The target is an MPN domain-containing protein from Rhodospirillales: MTAGPPIRLTRAVLGAVCAHARAALPAECCGLLLGPAGAPVLADEAVASANLAPAGGLDAFEIDTALHLALQRRARDAGRRILGLYHSHPGGLPIPSARDRAGAWDHGLVWLIVGDGGIVRAWRPGVHGFTEAAVEVDP

The starting binder is a nanobody, numbered sequentially along its chain: QVQLQESGGGLVQAGGSLRLSCAVSGITVSRLRMYWYRQAPGKQRELVAIILTSGSTLYADSAKGRFTISRDNTKNTVYLQMDNLKPEDTAVYYCNAFNSGNRYWGQGTQVTVSS

The predicted pose of the binder on its target:
């Protein structure tokens, strides 16, 4: 059992994240997770992003900044939050890479990582690196 | 090593202006996508403004028309000019940089707008 509260997802979100990871192969996919403001965390919407990371790295992702701004506005207007992000590791493990660890600056966001075979694990960045969170799937 | 250092925050009355600076060392600022974020007490961090490597800019609706992001390559510095400030702009402002999958944060600078 991991430390900290679990990350709850709807089945639709889990399905959408995994489908995006498959469709993007062999590239990394990425996107944003949205849900109601407040606790507990429940991701009930996944929004796919184009991966704007430059060519030359299959282990890098960058969320489309115009999409990010649009979702920031929509979430605020609807009383919702951007809860976190997801990305995939094609052919790899669903664990944070060295690049993920180096770049994790917003400790309030949750991360879903999709590994080989569609295996999804959730992570919370903190001062001492990432801590795994259990994933709970709602109907 | 890449470092970002924000400055220029402070206390200002509503309607006033401030200019924030983000001094960059360890990498040439023209090779970076540069972002300003802010976080008010008890609120989620939000994206405010972006300047791309091309020099193109994007703004959150809350900043559009009042804030201007710019870059000075000779000083290796990115700025956020904030005009017509409102109490709702009170927050810690952070600069952030992105280069080829690496992200870097500054430590933040406090902006307080009194009514």
């Amino acid at each position: 059992m991991t430390a900290g509260p679990p990350i709850r997802l709807t089945r639709a979100v889990l399905g959408a994240v995994c489908a995006h990871a498959r469709a993007a192969l062999p590239a990394e996919c990425c996107g944003l997770l949205l849900g109601p403001a407040g606790a507990p965390v429940l991701a009930d919407e996944a929004v796919a992003s184009a991966n704007l990371a430059p060519a030359g790295g299959l282990d890098a992702f960058e969320i489309d900044t115009a999409l990010h701004l649009a979702l920031q506005r929509r979430a605020r207007d609807a009383g919702r939050r951007i809860l976190g992000l997801y990305h995939s590791h094609p052919g790899g493990l669903p664990i944070p890479s060295a690049r993920d660890r180096a770049g994790a600056w917003d400790h309030g966001l949750v991360w879903l990582i999709v590994g080989d075979g569609g295996i999804v694990r959730a992570w919370r960045p903190g001062v001492h690196g990432f801590t795994e969170a259990a994933v709970e799937v709602d109907p | 090593q890449v470092q970002l250092q924000e400055s220029g925050g402070g206390l200002v009355q509503a309607g006033g202006s401030l200019r924030l600076s983000c001094a960059v060392s360890g990498i040439t600022v023209s090779r970076l996508r540069m972002y300003w974020y802010r976080q008010a007490p008890g609120k989620q961090r939000e994206l405010v403004a972006i300047i791309l490597t091309s020099g193109s800019t994007l703004y959150a609706d809350s900043a559009k028309g009042r804030f201007t992001i710019s870059r000075d390559n000779t000083k290796n510095t990115v700025y956020l000019q904030m005009d017509n400030l409102k109490p709702e702009d009170t927050a810690v402002y952070y600069c952030n940089a992105f280069n080829s999958g690496n992200r870097y944060w500054g430590q933040g600078t406090q902006v307080t707008v009194s009514s």

All structures and outcomes here are computed predictions, not measurements.

The first design applies I50W/F98Y to the starting nanobody, the initial reference. I50 in CDR2 packs against target T65 and L69, and F98 in CDR3 against target P54 and E62. The pair is disfavored by the calculation. No reliable pose emerges; added bulk may be responsible, but the substitutions cannot be judged separately.

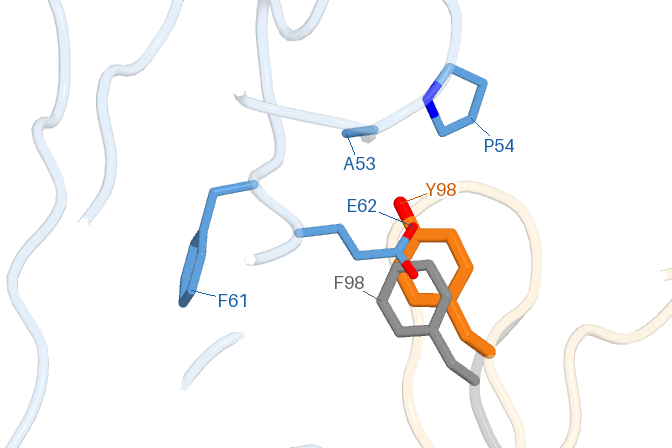
F98Y near target P54 and E62, with the old side chain gray, the new one orange and target residues blue. Here and below, any dashes link polar atoms that lie close in one sampled model; the text counts only contacts that most of the models share.

L58F replaces a CDR2 leucine resting on target T65. This design is predicted to bind more weakly. Its placement is uncertain, and a rigid ring may fit this helical surface less well than leucine.

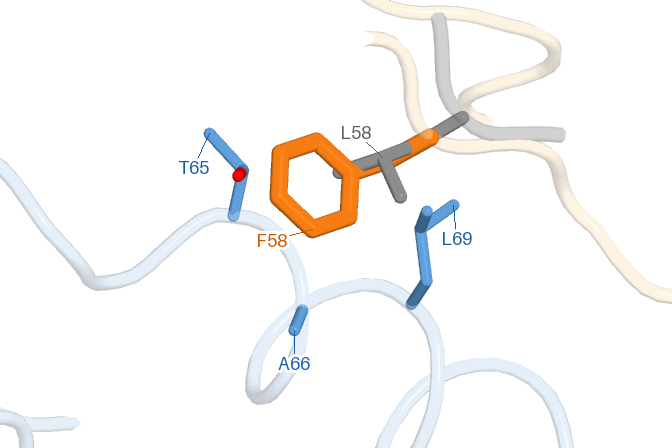
L58F beside target T65, A66 and L69.

F98V/G101N alters two CDR3 residues: F98, against target P54 and E62, and G101, which grazes target A60 and R99. The combination is predicted to be deleterious. With no dependable pose, lost aromatic packing and lost glycine flexibility are both plausible causes.

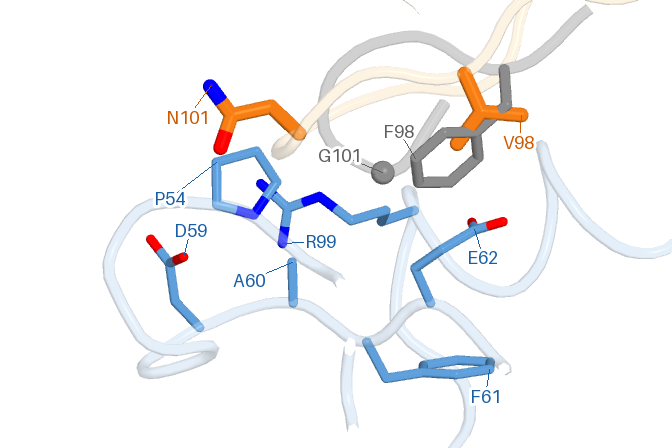
F98V/G101N near target P54, A60, E62 and R99.

R33K changes the CDR1 arginine that packs against target E62 and forms a salt bridge with it. The modelled interaction gets stronger, and this design becomes the reference. Lysine keeps the salt bridge, although binder Y35 loses its hydrogen bond to E62. The slimmer cation may simply fit better.

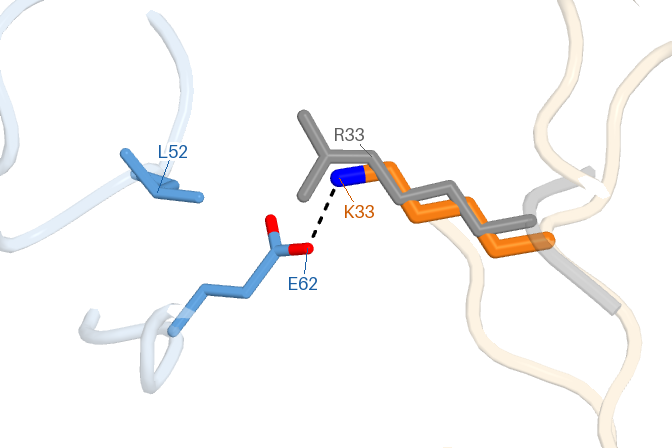
R33K with target L52 and E62.

K33Y puts an aromatic ring in place of the lysine paired with target E62. The calculation strongly disfavors it. The nanobody adopts a different pose, with Y33 against target T10 and A12 and hydrogen-bonded to the backbone of A12 and P139. The charge pair probably helps anchor the original pose.

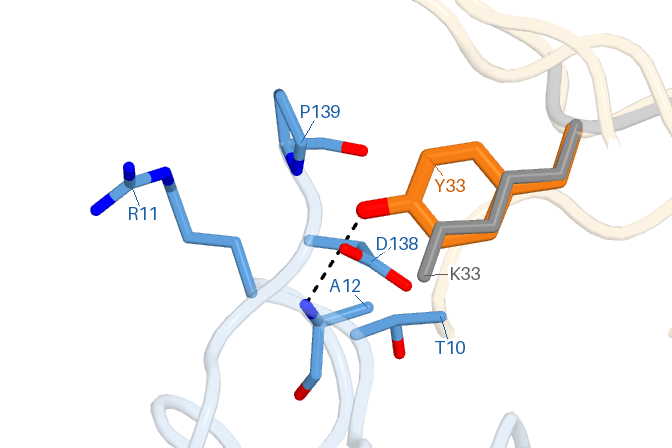
K33Y near target T10, A12 and P139, with the old binder laid onto the new pose.

R103Q modifies a CDR3 arginine lying against target W105. The substitution is predicted to be harmful. Glutamine instead contacts target G103 and hydrogen-bonds to its backbone, and binder N102 gains a hydrogen bond to target R99, but binder Y37 also leaves target W105. The new bonds apparently do not repay the lost tryptophan packing.

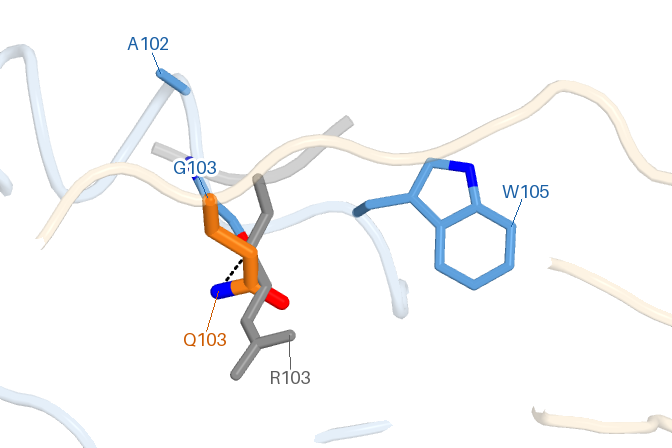
R103Q beside target A102, G103 and W105.

G101Y/R103E replaces the glycine that brushes target R99 and the arginine on target W105. The modelled interaction gets much weaker. No credible pose is found, and either crowding at 101 or charge reversal at 103 could contribute.

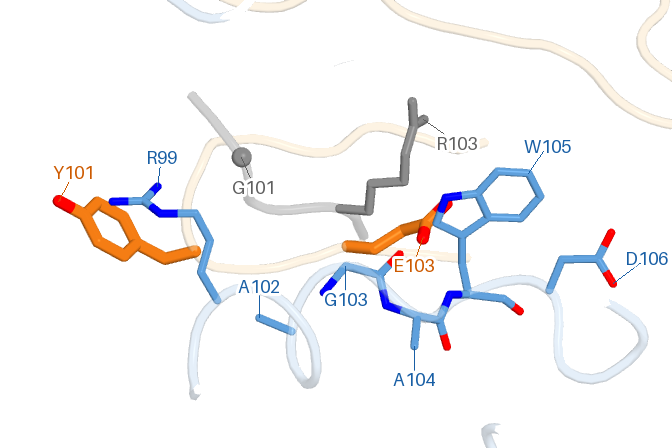
G101Y/R103E laid onto the reference pose, near target R99, W105 and D106.

I50S shortens the CDR2 side chain that packs on target T65 and L69. The design is predicted to bind more tightly and takes over as the reference. Serine has little contact with T65, but binder Y35 now hydrogen-bonds to that threonine. A small residue may let its neighbors settle against the target helix.

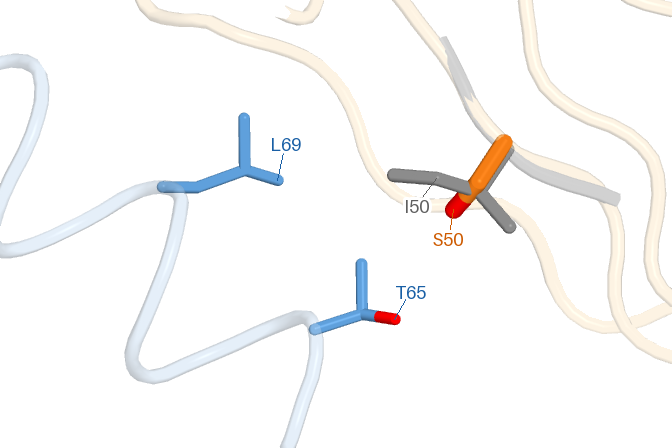
I50S opposite target T65 and L69.

R103D exchanges the arginine on target W105 for a short acid. It is predicted to be strongly deleterious. The complex has no well-defined pose. Together with the glutamine and glutamate designs, this suggests that a long cation suits the tryptophan ring, whereas an acid may be repelled by nearby target D106.

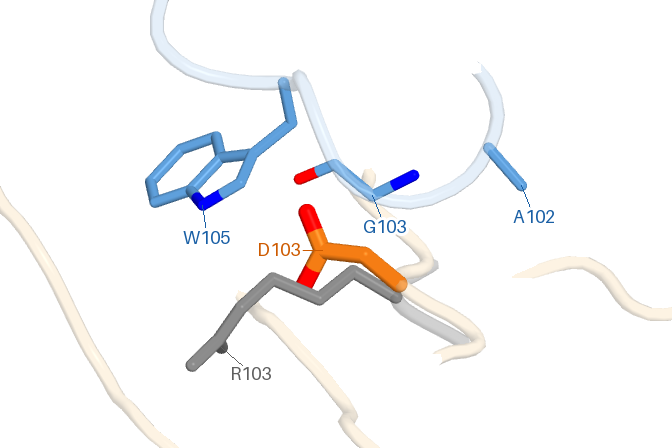
R103D laid onto the reference pose, beside target A102, G103 and W105.

K33H revisits the lysine that packs and pairs with target E62. Predicted binding is far weaker. Histidine hardly reaches E62, and a restored hydrogen bond from binder Y35 to that glutamate does not compensate. Like tyrosine, histidine lacks the flexible reach and dependable positive charge this position seems to need.

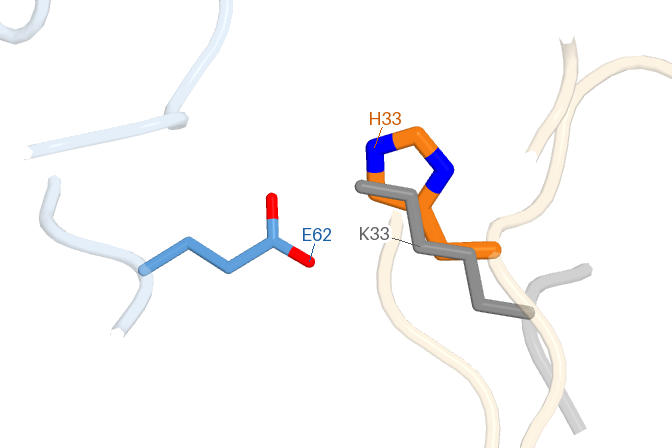
K33H facing target E62.

Y35Q/S100N changes Y35 in CDR1, which packs on and hydrogen-bonds to target T65, and S100 in CDR3, whose backbone bonds to target R99. The calculation favors the pair, and both are carried into the reference. Both hydrogen bonds persist, while binder K33 gains bonds to target T65 and the I63 backbone, and binder Y37 shifts from target W105 to H68. Removing the ring at 35 may give the lysine room, although neither substitution is tested alone.

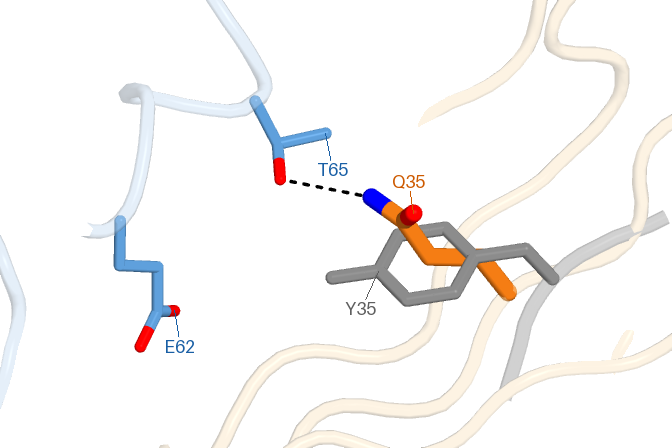
Y35Q near target E62 and T65.

S50Q/N100W enlarges S50, in slight contact with target T65, and N100, bonded through its backbone to target R99. This design is predicted to bind much more weakly. Q50 packs on and hydrogen-bonds to T65, W100 reaches target P54, and packing grows around target G103 and W105. However, binder K33 loses its packing on target E62 and its bond to I63, and binder R45 leaves target D106. The extra bulk, at either site, probably displaces more useful contacts.

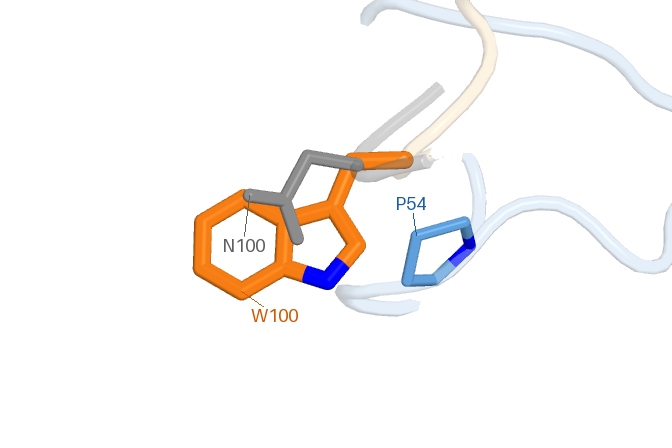
N100W beside target P54.

S50H alone replaces the serine that skims target T65. The modelled interaction weakens. Histidine packs on and hydrogen-bonds to T65, and binder Y37 regains target W105, but binder K33 loses its bonds to target I63 and T65, and binder L52 comes off T65. As with the other larger residues at 50, direct contact seems to come at the neighbors' expense.

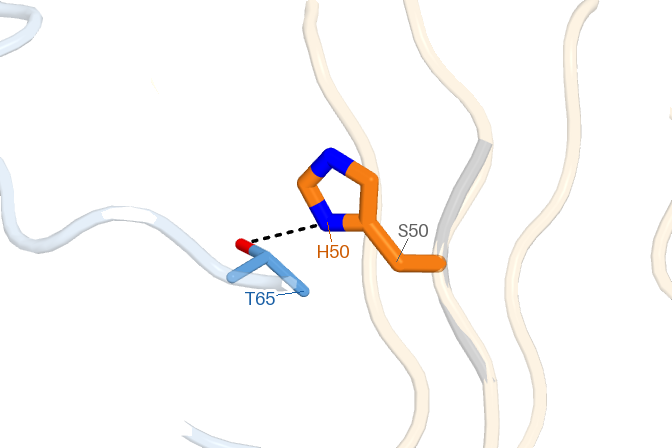
S50H against target T65.

L52Q/N100D alters L52 in CDR2, packed on target T65, and N100, with its backbone bond to target R99. The pair is predicted to be beneficial and gives the new reference. Q52 makes only marginal contact with T65, and D100 keeps the backbone bond. These contacts do not explain the gain; attraction between the aspartate and R99 is possible, but neither substitution can be credited individually.

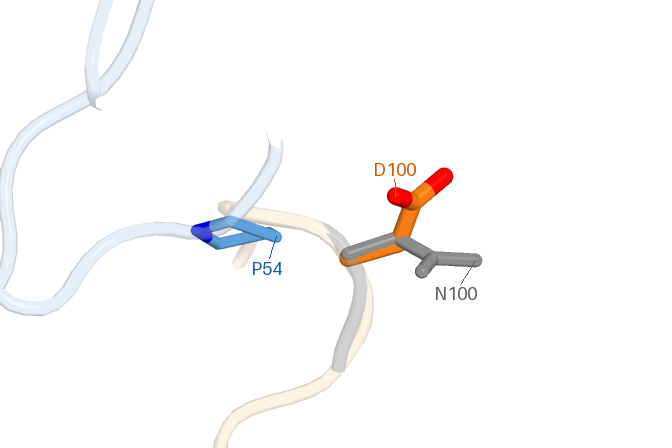
N100D near target P54.

Q35H/N102Q changes Q35, hydrogen-bonded to target T65, and N102 in CDR3, which packs on and bonds to target R99. This combination is disfavored by the calculation. H35 only packs on T65, and binder K33 also loses its bond there, while Q102 bonds to the R99 backbone. Binder R45 gains packing on target W105, and binder R103 a bond to the backbone of target F61. The depleted hydrogen bonding at T65 is a likely cost, though the change at 102 may contribute.

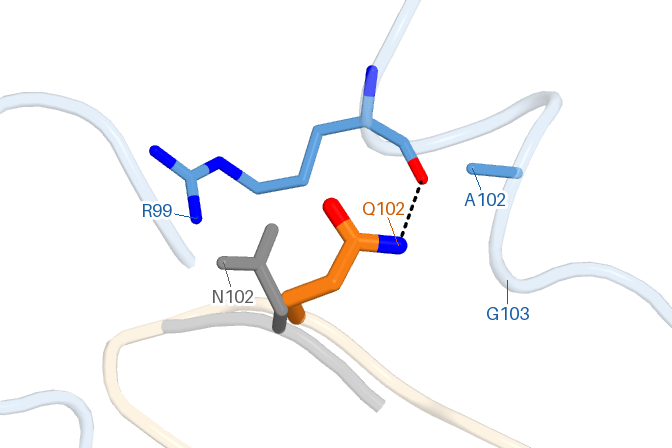
N102Q beside target R99, A102 and G103.

Q35R introduces a positive charge at the glutamine bonded to target T65. It is predicted to be very harmful. Arginine keeps that bond and adds a salt bridge to target E62, and binder R103 gains contacts with target F61 and G103. Yet binder K33 loses its bond to T65, and binder G101 its backbone bond to target R99. A second long cation probably competes with K33 for the same site.

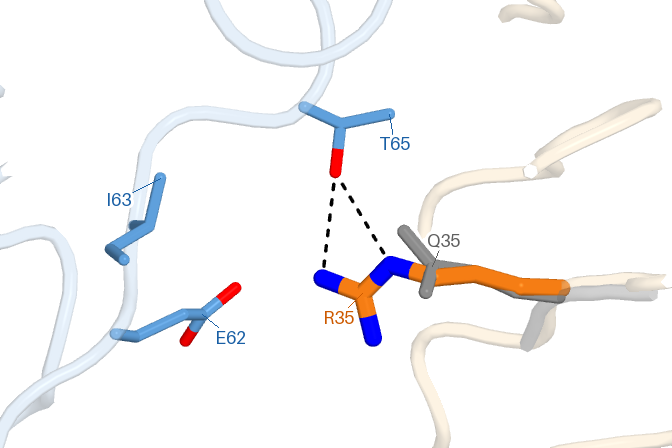
Q35R near target E62, I63 and T65.

L58W/F98N replaces L58, packed on target T65 and A66, and F98, packed on target E62. The calculation heavily disfavors this design. No trustworthy pose results. An oversized ring at 58 would be consistent with L58F, but losing the phenylalanine at 98 may matter too.

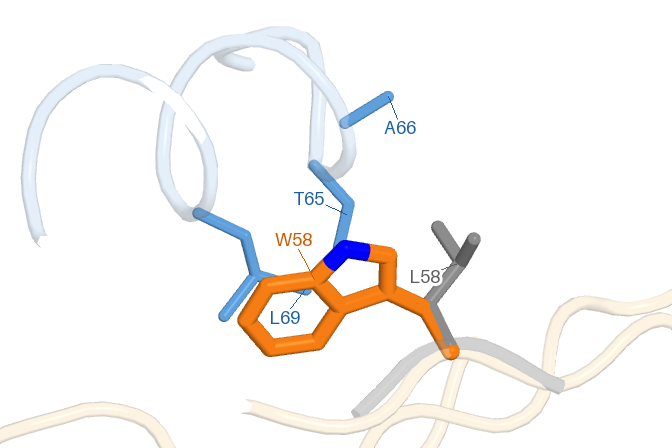
L58W laid onto the reference pose, beside target T65, A66 and L69.

The best design carries R33K/Y35Q/I50S/L52Q/S100D. It has a confidently modelled interface and is predicted to bind much more tightly than the starting nanobody.

Its sequence is: QVQLQESGGGLVQAGGSLRLSCAVSGITVSRLKMQWYRQAPGKQRELVASIQTSGSTLYADSAKGRFTISRDNTKNTVYLQMDNLKPEDTAVYYCNAFNDGNRYWGQGTQVTVSS

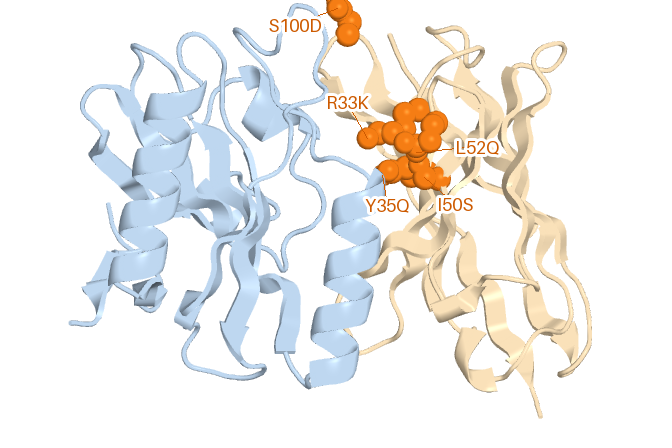
The final complex, with the target pale blue, the binder pale orange and side chains that differ from the start as orange spheres.

Against this target, the predictions favor a compact polar network around target E62 and T65. Binder position 33 needs a flexible cation, preferably lysine, to pair with E62. Position 35 appears best served by a neutral hydrogen-bonding residue such as glutamine, and position 50 by a small one such as serine. In CDR3, the calculation prefers arginine at 103, while D100, G101 and N102 hydrogen-bond to target R99. L58 and F98 supply packing, and every design replacing either is disfavored, although F98 is never changed alone.

The binder's framework provides the remaining, untested contacts. E46 and D61 form salt bridges with target R76 and R73, Y37 packs on target H68, and L47 on H68 and L69. Q44 bonds to the backbone of target I82, R45 lies against target D106, and binder W105 meets target W105. The predictions argue against rings at binder positions 33 and 58, bulk at 50, a second cation at 35 and acids at 103, and against adding contacts that disturb the network around K33.